# Reading the interface between a minibinder and an archaeal enzyme

Target, a probable archaeal inosine/xanthosine triphosphatase: MEVAVGSENPVKVNAAGAVFKKAFPTADVSVFGVSVQSGVPEQPLEADVAHGARNRALAAIGARGSDYGVGIEAGIIFEPHMNEHIDVQYCCVIDKTGHATWGIGPGFCYPPEVLRQVNDGRTVGEAMSDISQENRIGSRGGAIGYLSKGLMDRIALTEQAVTMALIPRIRSELYSAAPKRRATC

Starting minibinder, 70 residues: SEKERKEAIAYILRLLINKNKNIIAYNKQGLRKAEKKGAKKGDKEEISLRKKIEEAEKIIAILEKLLAAV

Predicted structure:
């Protein structure tokens, strides 16, 4: 089982590898990263988070015909009922048949100053470095590790998104069956 | 009911305001990228990005007045 991740970021590659090995414990899982173009801005917003994840998965599986392509994209979505901006990670897993399965990791709100800087065209990483007064926040564990005071780290957060995208493949017998009424997705 | 209509109007206005804030954020990302490449004020790309920001700012101002009136 060869799994291509549409990023060379070690957090994304290692998270995907860890989850695939746990999900398919009898398979010989090989995971590698591929540098790809996401086709979205550096700090994705709204639909571009999903677009980036899909584009990465498609480009990754196409690089050398792997069994799976994995795309992981972090960004910010707006929830209008809460009037809040939510950090999310989208994960897209594409197989050789072109079938995509999706997951969304746990979401959380950023401090207002982070959102202000993002609205001013900066990345979350840049804003978090300013707020933490540490130049290395982006290299050490990201926003989640700092904001949660270590309750959650960046690898664990990313693993959750990958896990969600794999649920329909772990229980494929429940998802691939043709129900009496057609599923629309 | 009038309450449900006001809530629906406020919901839509918040979505439109957020959409225009995202236009501003994206075009400001573009300006920062252009500056890192050594682009100067008056560049065709820079003028286009700033014009989109200005248009979105004007739209937000109108939408915020409408939301306040709900």
């Amino acid at each position: 089982m060869e799994v291509a991740v549409g990023s060379e970021n070690p957090v994304k590659v290692n998270a995907a590898g860890a989850v695939f090995k746990k999900a398919f414990p009898t398979a010989d899982v090989s995971v590698f990263g591929v540098s790809v173009q996401s086709g979205v801005p550096e700090q994705p917003l709204e639909a571009d988070v999903a677009h980036g994840a899909r584009n990465r998965a498609l480009a990754a599986i196409g690089a050398r015909g792997s069994d799976y392509g994995v795309g992981i994209e972090a960004g910010i979505i707006f929830e209008p009922h809460m009037n809040e901006h939510i950090d999310v990670q989208y994960c897209c897993v594409i197989d050789k048949t072109g079938h995509a399965t999706w997951g969304i990791g746990p979401g959380f709100c950023y401090p207002p100053e982070v959102l202000r800087q993002v609205n001013d065209g900066r990345t979350v990483g840049e804003a978090m470095s300013d707020i933490s007064q540490e130049n290395r926040i982006g290299s050490r564990g990201g926003a989640i590790g700092y904001l949660s005071k270590g309750l959650m780290d960046r690898i664990a957060l990313t693993e959750q998104a990958v896990t969600m995208a794999l649920i329909p493949r772990i229980r494929s017998e429940l998802y691939s069956a043709a129900p009496k009424r057609r599923a629309t997705c | 009911s009038e309450k449900e209509r006001k809530e629906a109007i406020a919901y839509i206005l918040r979505l439109l305001i957020n959409k225009n804030k995202n236009i501003i954020a994206y075009n400001k990302q573009g300006l920062r990228k252009a500056e890192k490449k050594g682009a100067k004020k008056g560049d065709k790309e820079e003028i286009s990005l700033r014009k989109k920001i200005e248009e979105a700012e004007k739209i937000i101002a109108i939408l915020e007045k409408l939301l306040a009136a709900v």

The site is mostly loops, and the binder meets it with its first helix. Three stretches of the target contribute: Pro41 to Asp48, Phe78 to His85, and Val118 to Glu126. Every structure and verdict here is a computed view of the interface, not a laboratory measurement.

Each variant is made from the best design so far, called the baseline, and compared with it. Changed residues always belong to the binder, and their contact partners to the target.

## The middle of the helix and its flanks

Q: Serine goes in place of Tyr11, methionine in place of Tyr26 and leucine in place of Gln29. Tyr11 rests on the target's Pro80 and His81, Tyr26 hydrogen-bonds to Asp48 and the Leu45 backbone, and Gln29 to the Gln43 backbone. Does this strengthen, weaken or preserve predicted binding?

A: It weakens it greatly, by this estimate. No reliable pose emerges. Methionine and leucine cannot supply those hydrogen bonds, which may explain the loss.

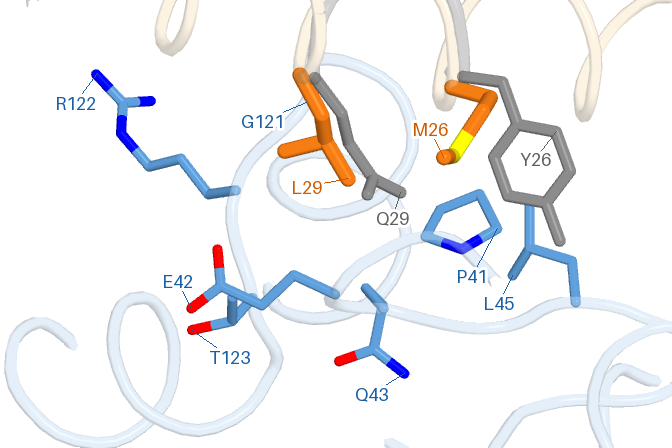
Methionine in place of Tyr26 and leucine in place of Gln29, overlaid on the baseline pose, with old side chains gray, new ones orange and target residues, including Gln43 and Leu45, blue. The close-ups each come from a single predicted structure, whose polar contacts are dashed; the discussion ignores those that don't recur across predictions.

Q: Consider arginine in place of both Asn22 and Gln29, with proline in place of Tyr26. Asn22 and Tyr26 lie against target Leu45, and Gln29 against Gln43 and Gly121. Does this raise, lower or preserve modelled binding?

A: It lowers it sharply, leaving the binder's placement uncertain. Proline removes the tyrosine's ring and hydroxyl, and probably distorts the helix too.

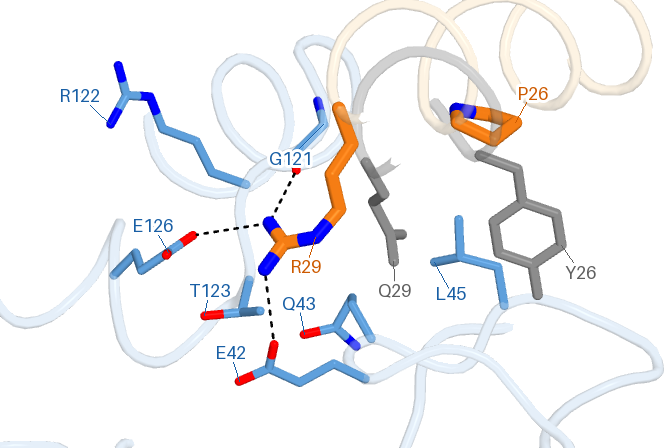
Arginine in place of Gln29 and proline in place of Tyr26, near target Gln43, Leu45 and Gly121.

Q: Take lysine in place of Leu15, valine in place of Ile24 and arginine in place of Lys36. Leu15 touches target Phe78 and Pro80, while Ile24 only grazes Asn119, and Lys36 Glu126. Is the predicted association less stable?

A: No, it becomes more stable, and all three changes enter the baseline. Lys15 keeps the Pro80 contact, Val24 still grazes Asn119, and Arg36 forms a salt bridge with Glu42. That charge pair is a plausible source of the gain, though it is not tested alone.

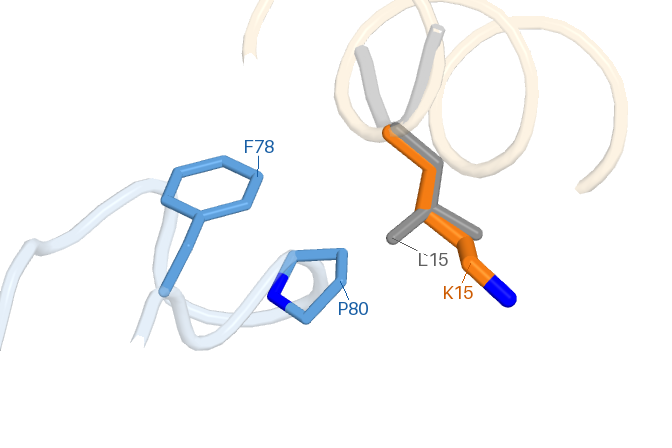
Lysine in place of Leu15, beside target Phe78 and Pro80.

Q: Lys15 touches target Pro80, while Tyr26 and Gln29 hydrogen-bond to the loop around Leu45. What verdict would you give tryptophan in place of Lys15, with leucine in place of both Tyr26 and Gln29?

A: Unfavourable; predicted binding falls steeply, with no dependable pose. The loop's backbone and Asp48 probably need polar partners, though the bulky tryptophan may also interfere.

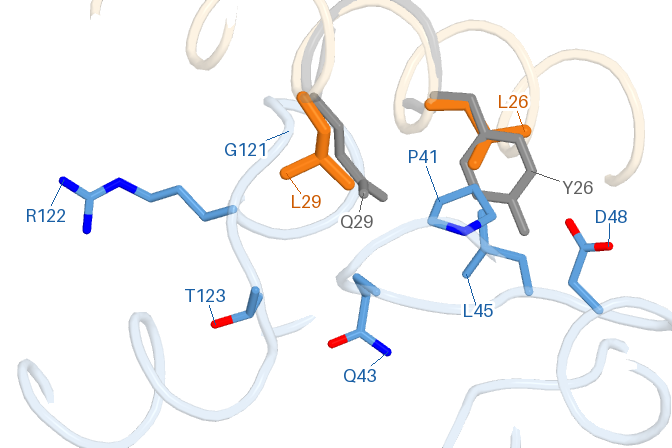
Leucines in place of Tyr26 and Gln29, overlaid on the baseline pose near target Gln43, Leu45 and Asp48.

## The Phe78 patch and the Asp120 loop

Q: In this baseline, Arg14 lies against target Phe78 and Asn83 and hydrogen-bonds to the Pro80 backbone, while Lys28 forms a salt bridge with Asp120. Put threonine in place of Arg14 and serine in place of Lys28. Which is predicted to bind more strongly, variant or baseline?

A: The baseline, by far. The variant cannot be placed with confidence. Both new side chains are probably too short to reach the old partners, and both give up a positive charge.

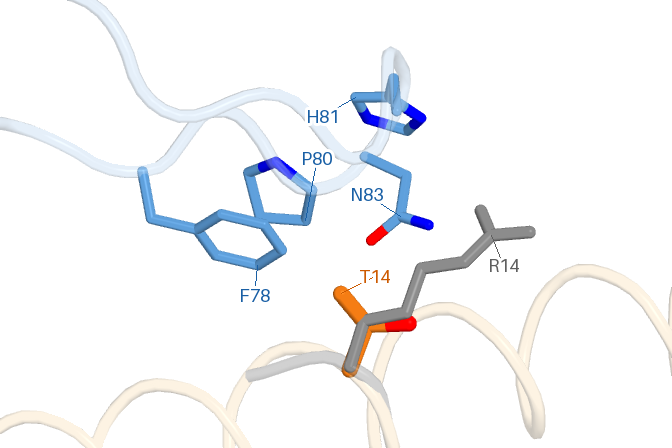
Threonine in place of Arg14, overlaid on the baseline pose near target Phe78, Pro80 and Asn83.

Q: Try glycine in place of Tyr11, leucine in place of Asn22 and lysine in place of Arg32. Tyr11 covers target Pro80 and His81, Asn22 touches Leu45, and Arg32 bonds to Glu126 and the Gly121 backbone. Is this a stronger predicted binder than the baseline?

A: No, much weaker, and its pose is unresolved. Glycine may loosen the helix, and lysine keeps arginine's charge without its broad hydrogen-bonding head. Any of the three changes could contribute.

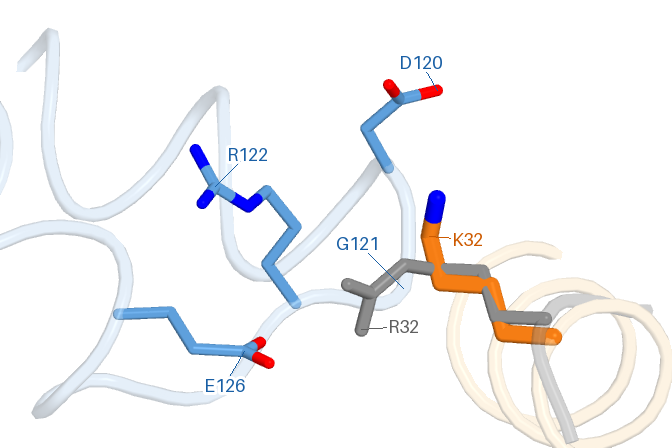
Lysine in place of Arg32, near target Gly121, Arg122 and Glu126.

Q: Arg14 spans target Phe78, Pro80 and Asn83, and Lys15 touches Pro80. Does lysine in place of Arg14, with leucine in place of Lys15, strengthen, weaken or preserve predicted binding?

A: It preserves it, by this estimate, and the baseline stays. Lys14 touches only Phe78, and Leu15 rests on Pro80. The backbone hydrogen bond appears dispensable here, unless the leucine makes up for its loss.

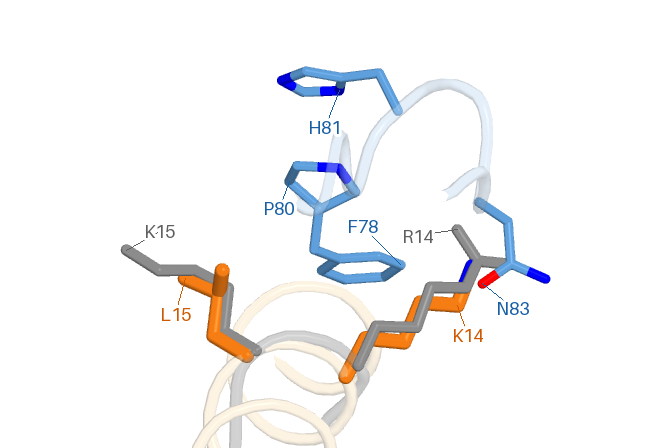
Lysine in place of Arg14 and leucine in place of Lys15, beside target Phe78 and Pro80.

## Around Leu45 and along the helix

Q: Consider threonine in place of Asn22, which touches target Leu45, and glutamate in place of Lys37, which has no lasting contact. Does this raise, lower or preserve modelled binding?

A: It raises it, and both changes are kept. Thr22 still meets Leu45, and Glu37 finds no regular partner. Threonine's methyl group may suit the leucine, but the contacts do not clearly explain the gain.

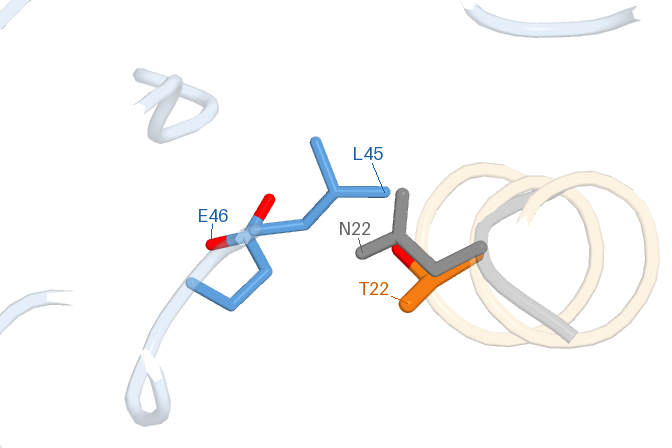
Threonine in place of Asn22, beside target Leu45 and Glu46.

Q: Take histidine in place of Arg14, glutamate in place of Lys15 and lysine in place of Arg32. Arg14 and Lys15 both meet target Pro80, and Arg32 pairs with Glu126. Is the predicted association less stable?

A: Yes, far less stable, with no convincing pose. Histidine's shorter reach, the lost arginine head at 32 and reduced positive charge facing an acidic site could all matter.

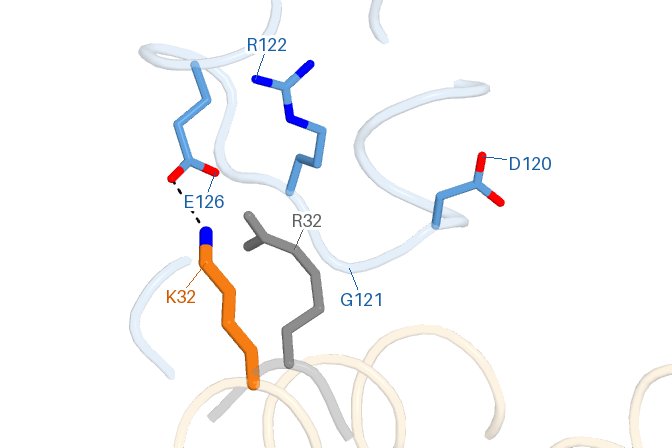
Lysine in place of Arg32, with target Asp120, Gly121 and Glu126.

Q: Gln29 hydrogen-bonds to the target's Gln43 backbone, while Leu66, on the second helix, has no consistent target contact. What is your verdict on asparagine in place of Gln29 and phenylalanine in place of Leu66?

A: Unfavourable; expected binding drops a long way, and no pose is trustworthy. Asparagine keeps the amide but is one carbon shorter, so it may miss the backbone. Phenylalanine could also disturb the binder's own packing.

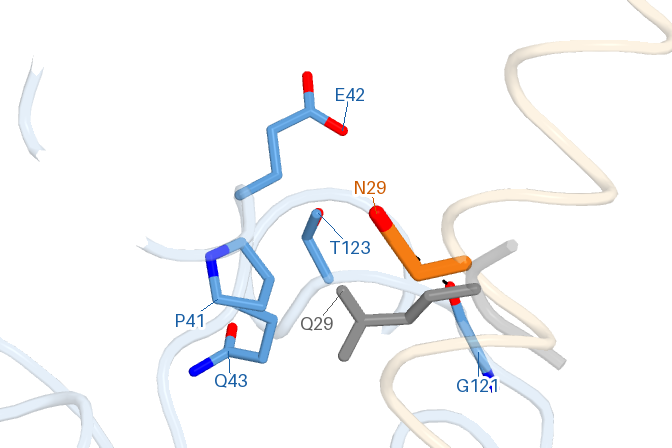
Asparagine in place of Gln29, near target Gln43 and Gly121.

Q: Put leucine in place of both Ala25 and Gln29, and methionine in place of Tyr26. Ala25 sits against target Asn119, while Tyr26 and Gln29 hold the Leu45 loop. Which is predicted to bind more strongly, variant or baseline?

A: The baseline, by a wide margin. The variant adopts a different pose: Leu25 meets Leu45, Leu29 meets Glu46 and Phe78, and Met26 lies among Leu45, His85, Leu115, Val118 and Asn119. This suggests that the original hydrogen bonds, perhaps helped by the small alanine, set where the helix sits.

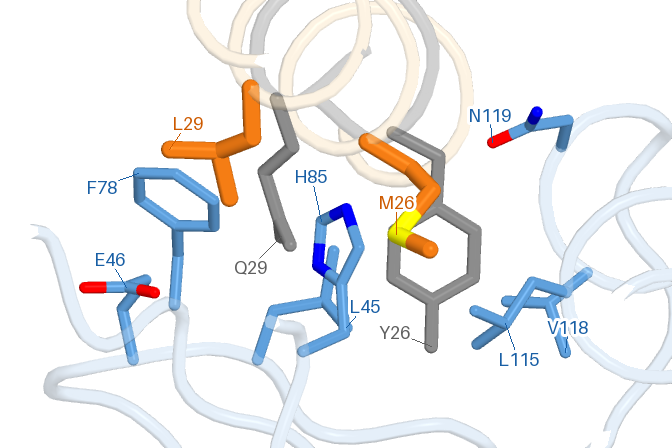
Methionine in place of Tyr26 and leucine in place of Gln29, with the baseline overlaid on the variant's pose near target Leu45, Phe78 and His85.

## The ends of the interface and the His85 strand

Q: Try valine in place of Tyr11, which rests on target Pro80 and His81, and glutamine in place of Lys21, which has no regular partner. Is this a stronger predicted binder than the baseline?

A: Yes, stronger, and both changes carry forward. Val11 keeps the tyrosine's partners, and Gln21 brushes His85 and Asn119. A compact nonpolar side chain seems sufficient at 11, although either change could account for the gain.

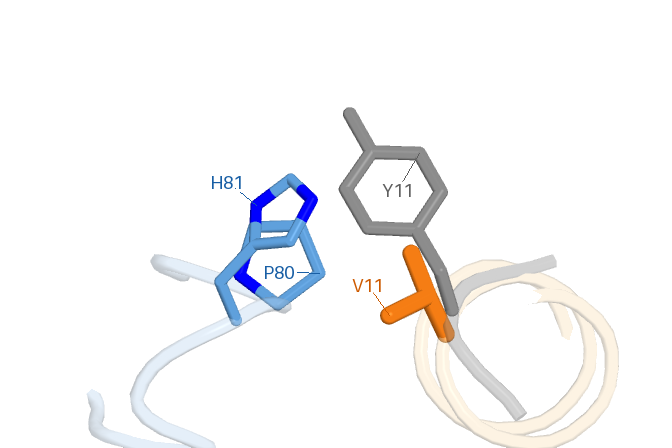
Valine in place of Tyr11, beside target Pro80 and His81.

Q: Val11 touches target Pro80 and His81, while Arg32 lies along Gly121 and Arg122 and pairs with Glu126. Does threonine in place of Val11, with glycine in place of Arg32, strengthen, weaken or preserve predicted binding?

A: It weakens it, by this estimate. Thr11 retains only Pro80, Gly32 makes no lasting contact, and the binder's Arg14 loses its hydrogen bond to the Pro80 backbone. These losses apparently outweigh any relief from removing a positive charge near target Arg122.

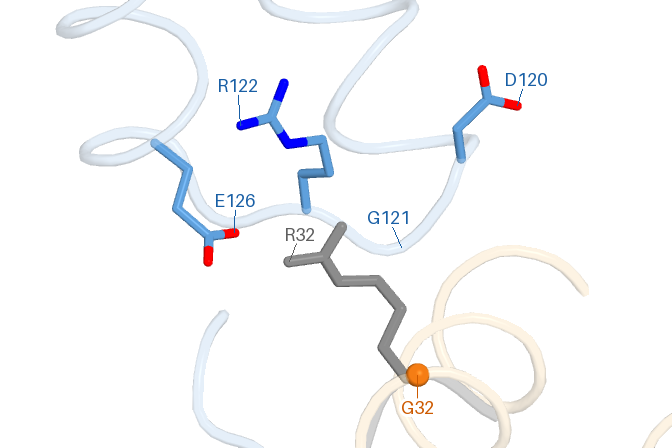
Glycine in place of Arg32, near target Gly121, Arg122 and Glu126.

Q: Consider phenylalanine in place of Asn18, with glutamate in place of both Ala25 and Arg36. Asn18 hydrogen-bonds to target Glu46 and His85, Ala25 touches Asn119, and Arg36 pairs with Glu42. Does this raise, lower or preserve modelled binding?

A: It lowers it severely, and no clear pose remains. Phenylalanine cannot replace the hydrogen bonds, and the new glutamates probably repel this acidic surface.

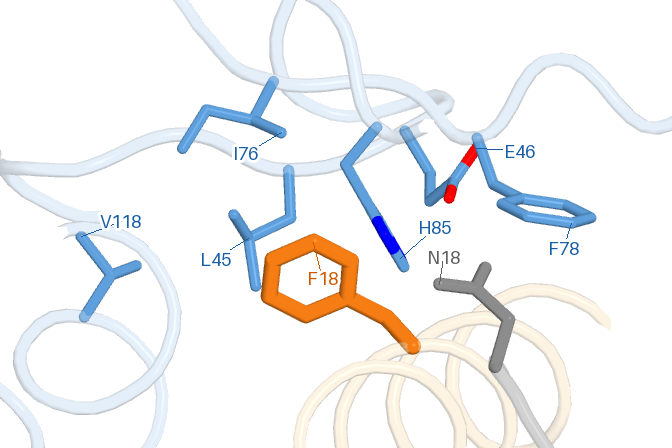
Phenylalanine in place of Asn18, among target Glu46, Phe78 and His85.

Q: Take alanine in place of Arg14, methionine in place of Lys15 and arginine in place of Asn18. Together, the old residues engage target Glu46, Phe78, Pro80, Asn83 and His85. Is the predicted association less stable?

A: Yes, much less stable. Ala14 and Met15 hold no regular contact, Arg18 touches only Phe78, and the binder's Val11 loses Pro80 and His81. This end of the helix appears to lift away, perhaps because alanine is too short and arginine too long.

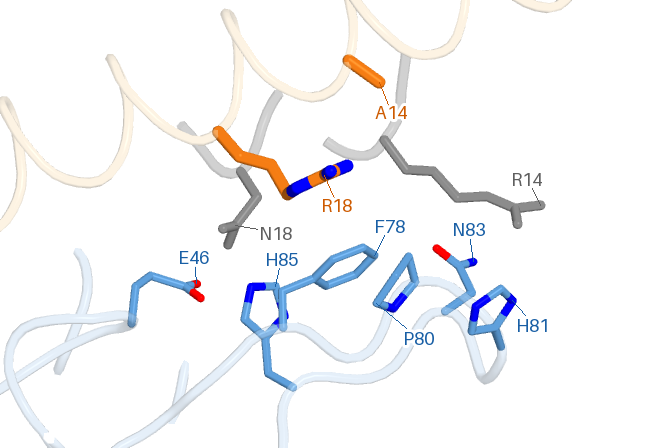
Arginine in place of Asn18 and alanine in place of Arg14, near target Glu46, Phe78, Pro80 and His85.

## The whole interface

The best design is the variant that introduces Val11 and Gln21, and it inherits Lys15, Thr22, Val24, Arg36 and Glu37. Its interface is confidently modelled, and it is predicted to bind far better than the starting design.

Its sequence: SEKERKEAIAVILRKLINKNQTIVAYNKQGLRKAEREGAKKGDKEEISLRKKIEEAEKIIAILEKLLAAV

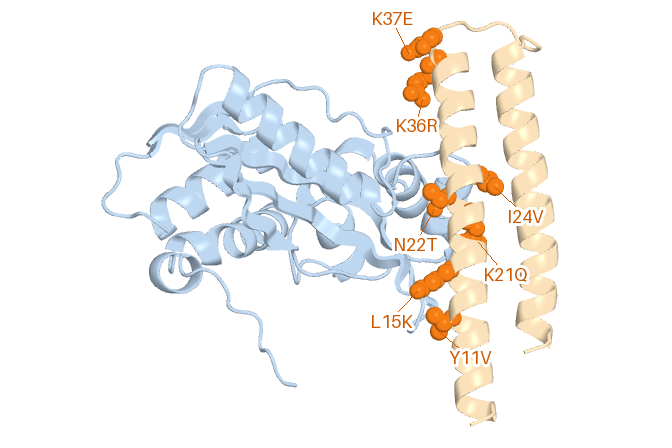
The final complex, with the target pale blue, the binder pale orange and side chains that differ from the start as orange spheres.

The predictions favour a helix with well-placed polar groups at its centre: Asn18 for the target's Glu46 and His85, Tyr26 for Asp48 and the Leu45 backbone, and Gln29 for the Gln43 backbone. Every variant that changes one of these fares far worse, though always alongside other changes.

Around them, the predictions favour long, positive side chains. The binder's Lys28, Arg32 and Arg36 pair with the target's Asp120, Glu126 and Glu42, and arginine or perhaps lysine at 14 lies against Phe78. Compact residues serve at the close contacts, with Val11 on Pro80 and His81, Thr22 on Leu45 and Ala25 on Asn119, while position 15 accepts lysine or leucine.

On this computed evidence, avoid trading the central hydrogen bonds for nonpolar bulk, cutting the long side chains short, putting proline or glycine in the contact helix, or pointing glutamates at the target's acidic loops.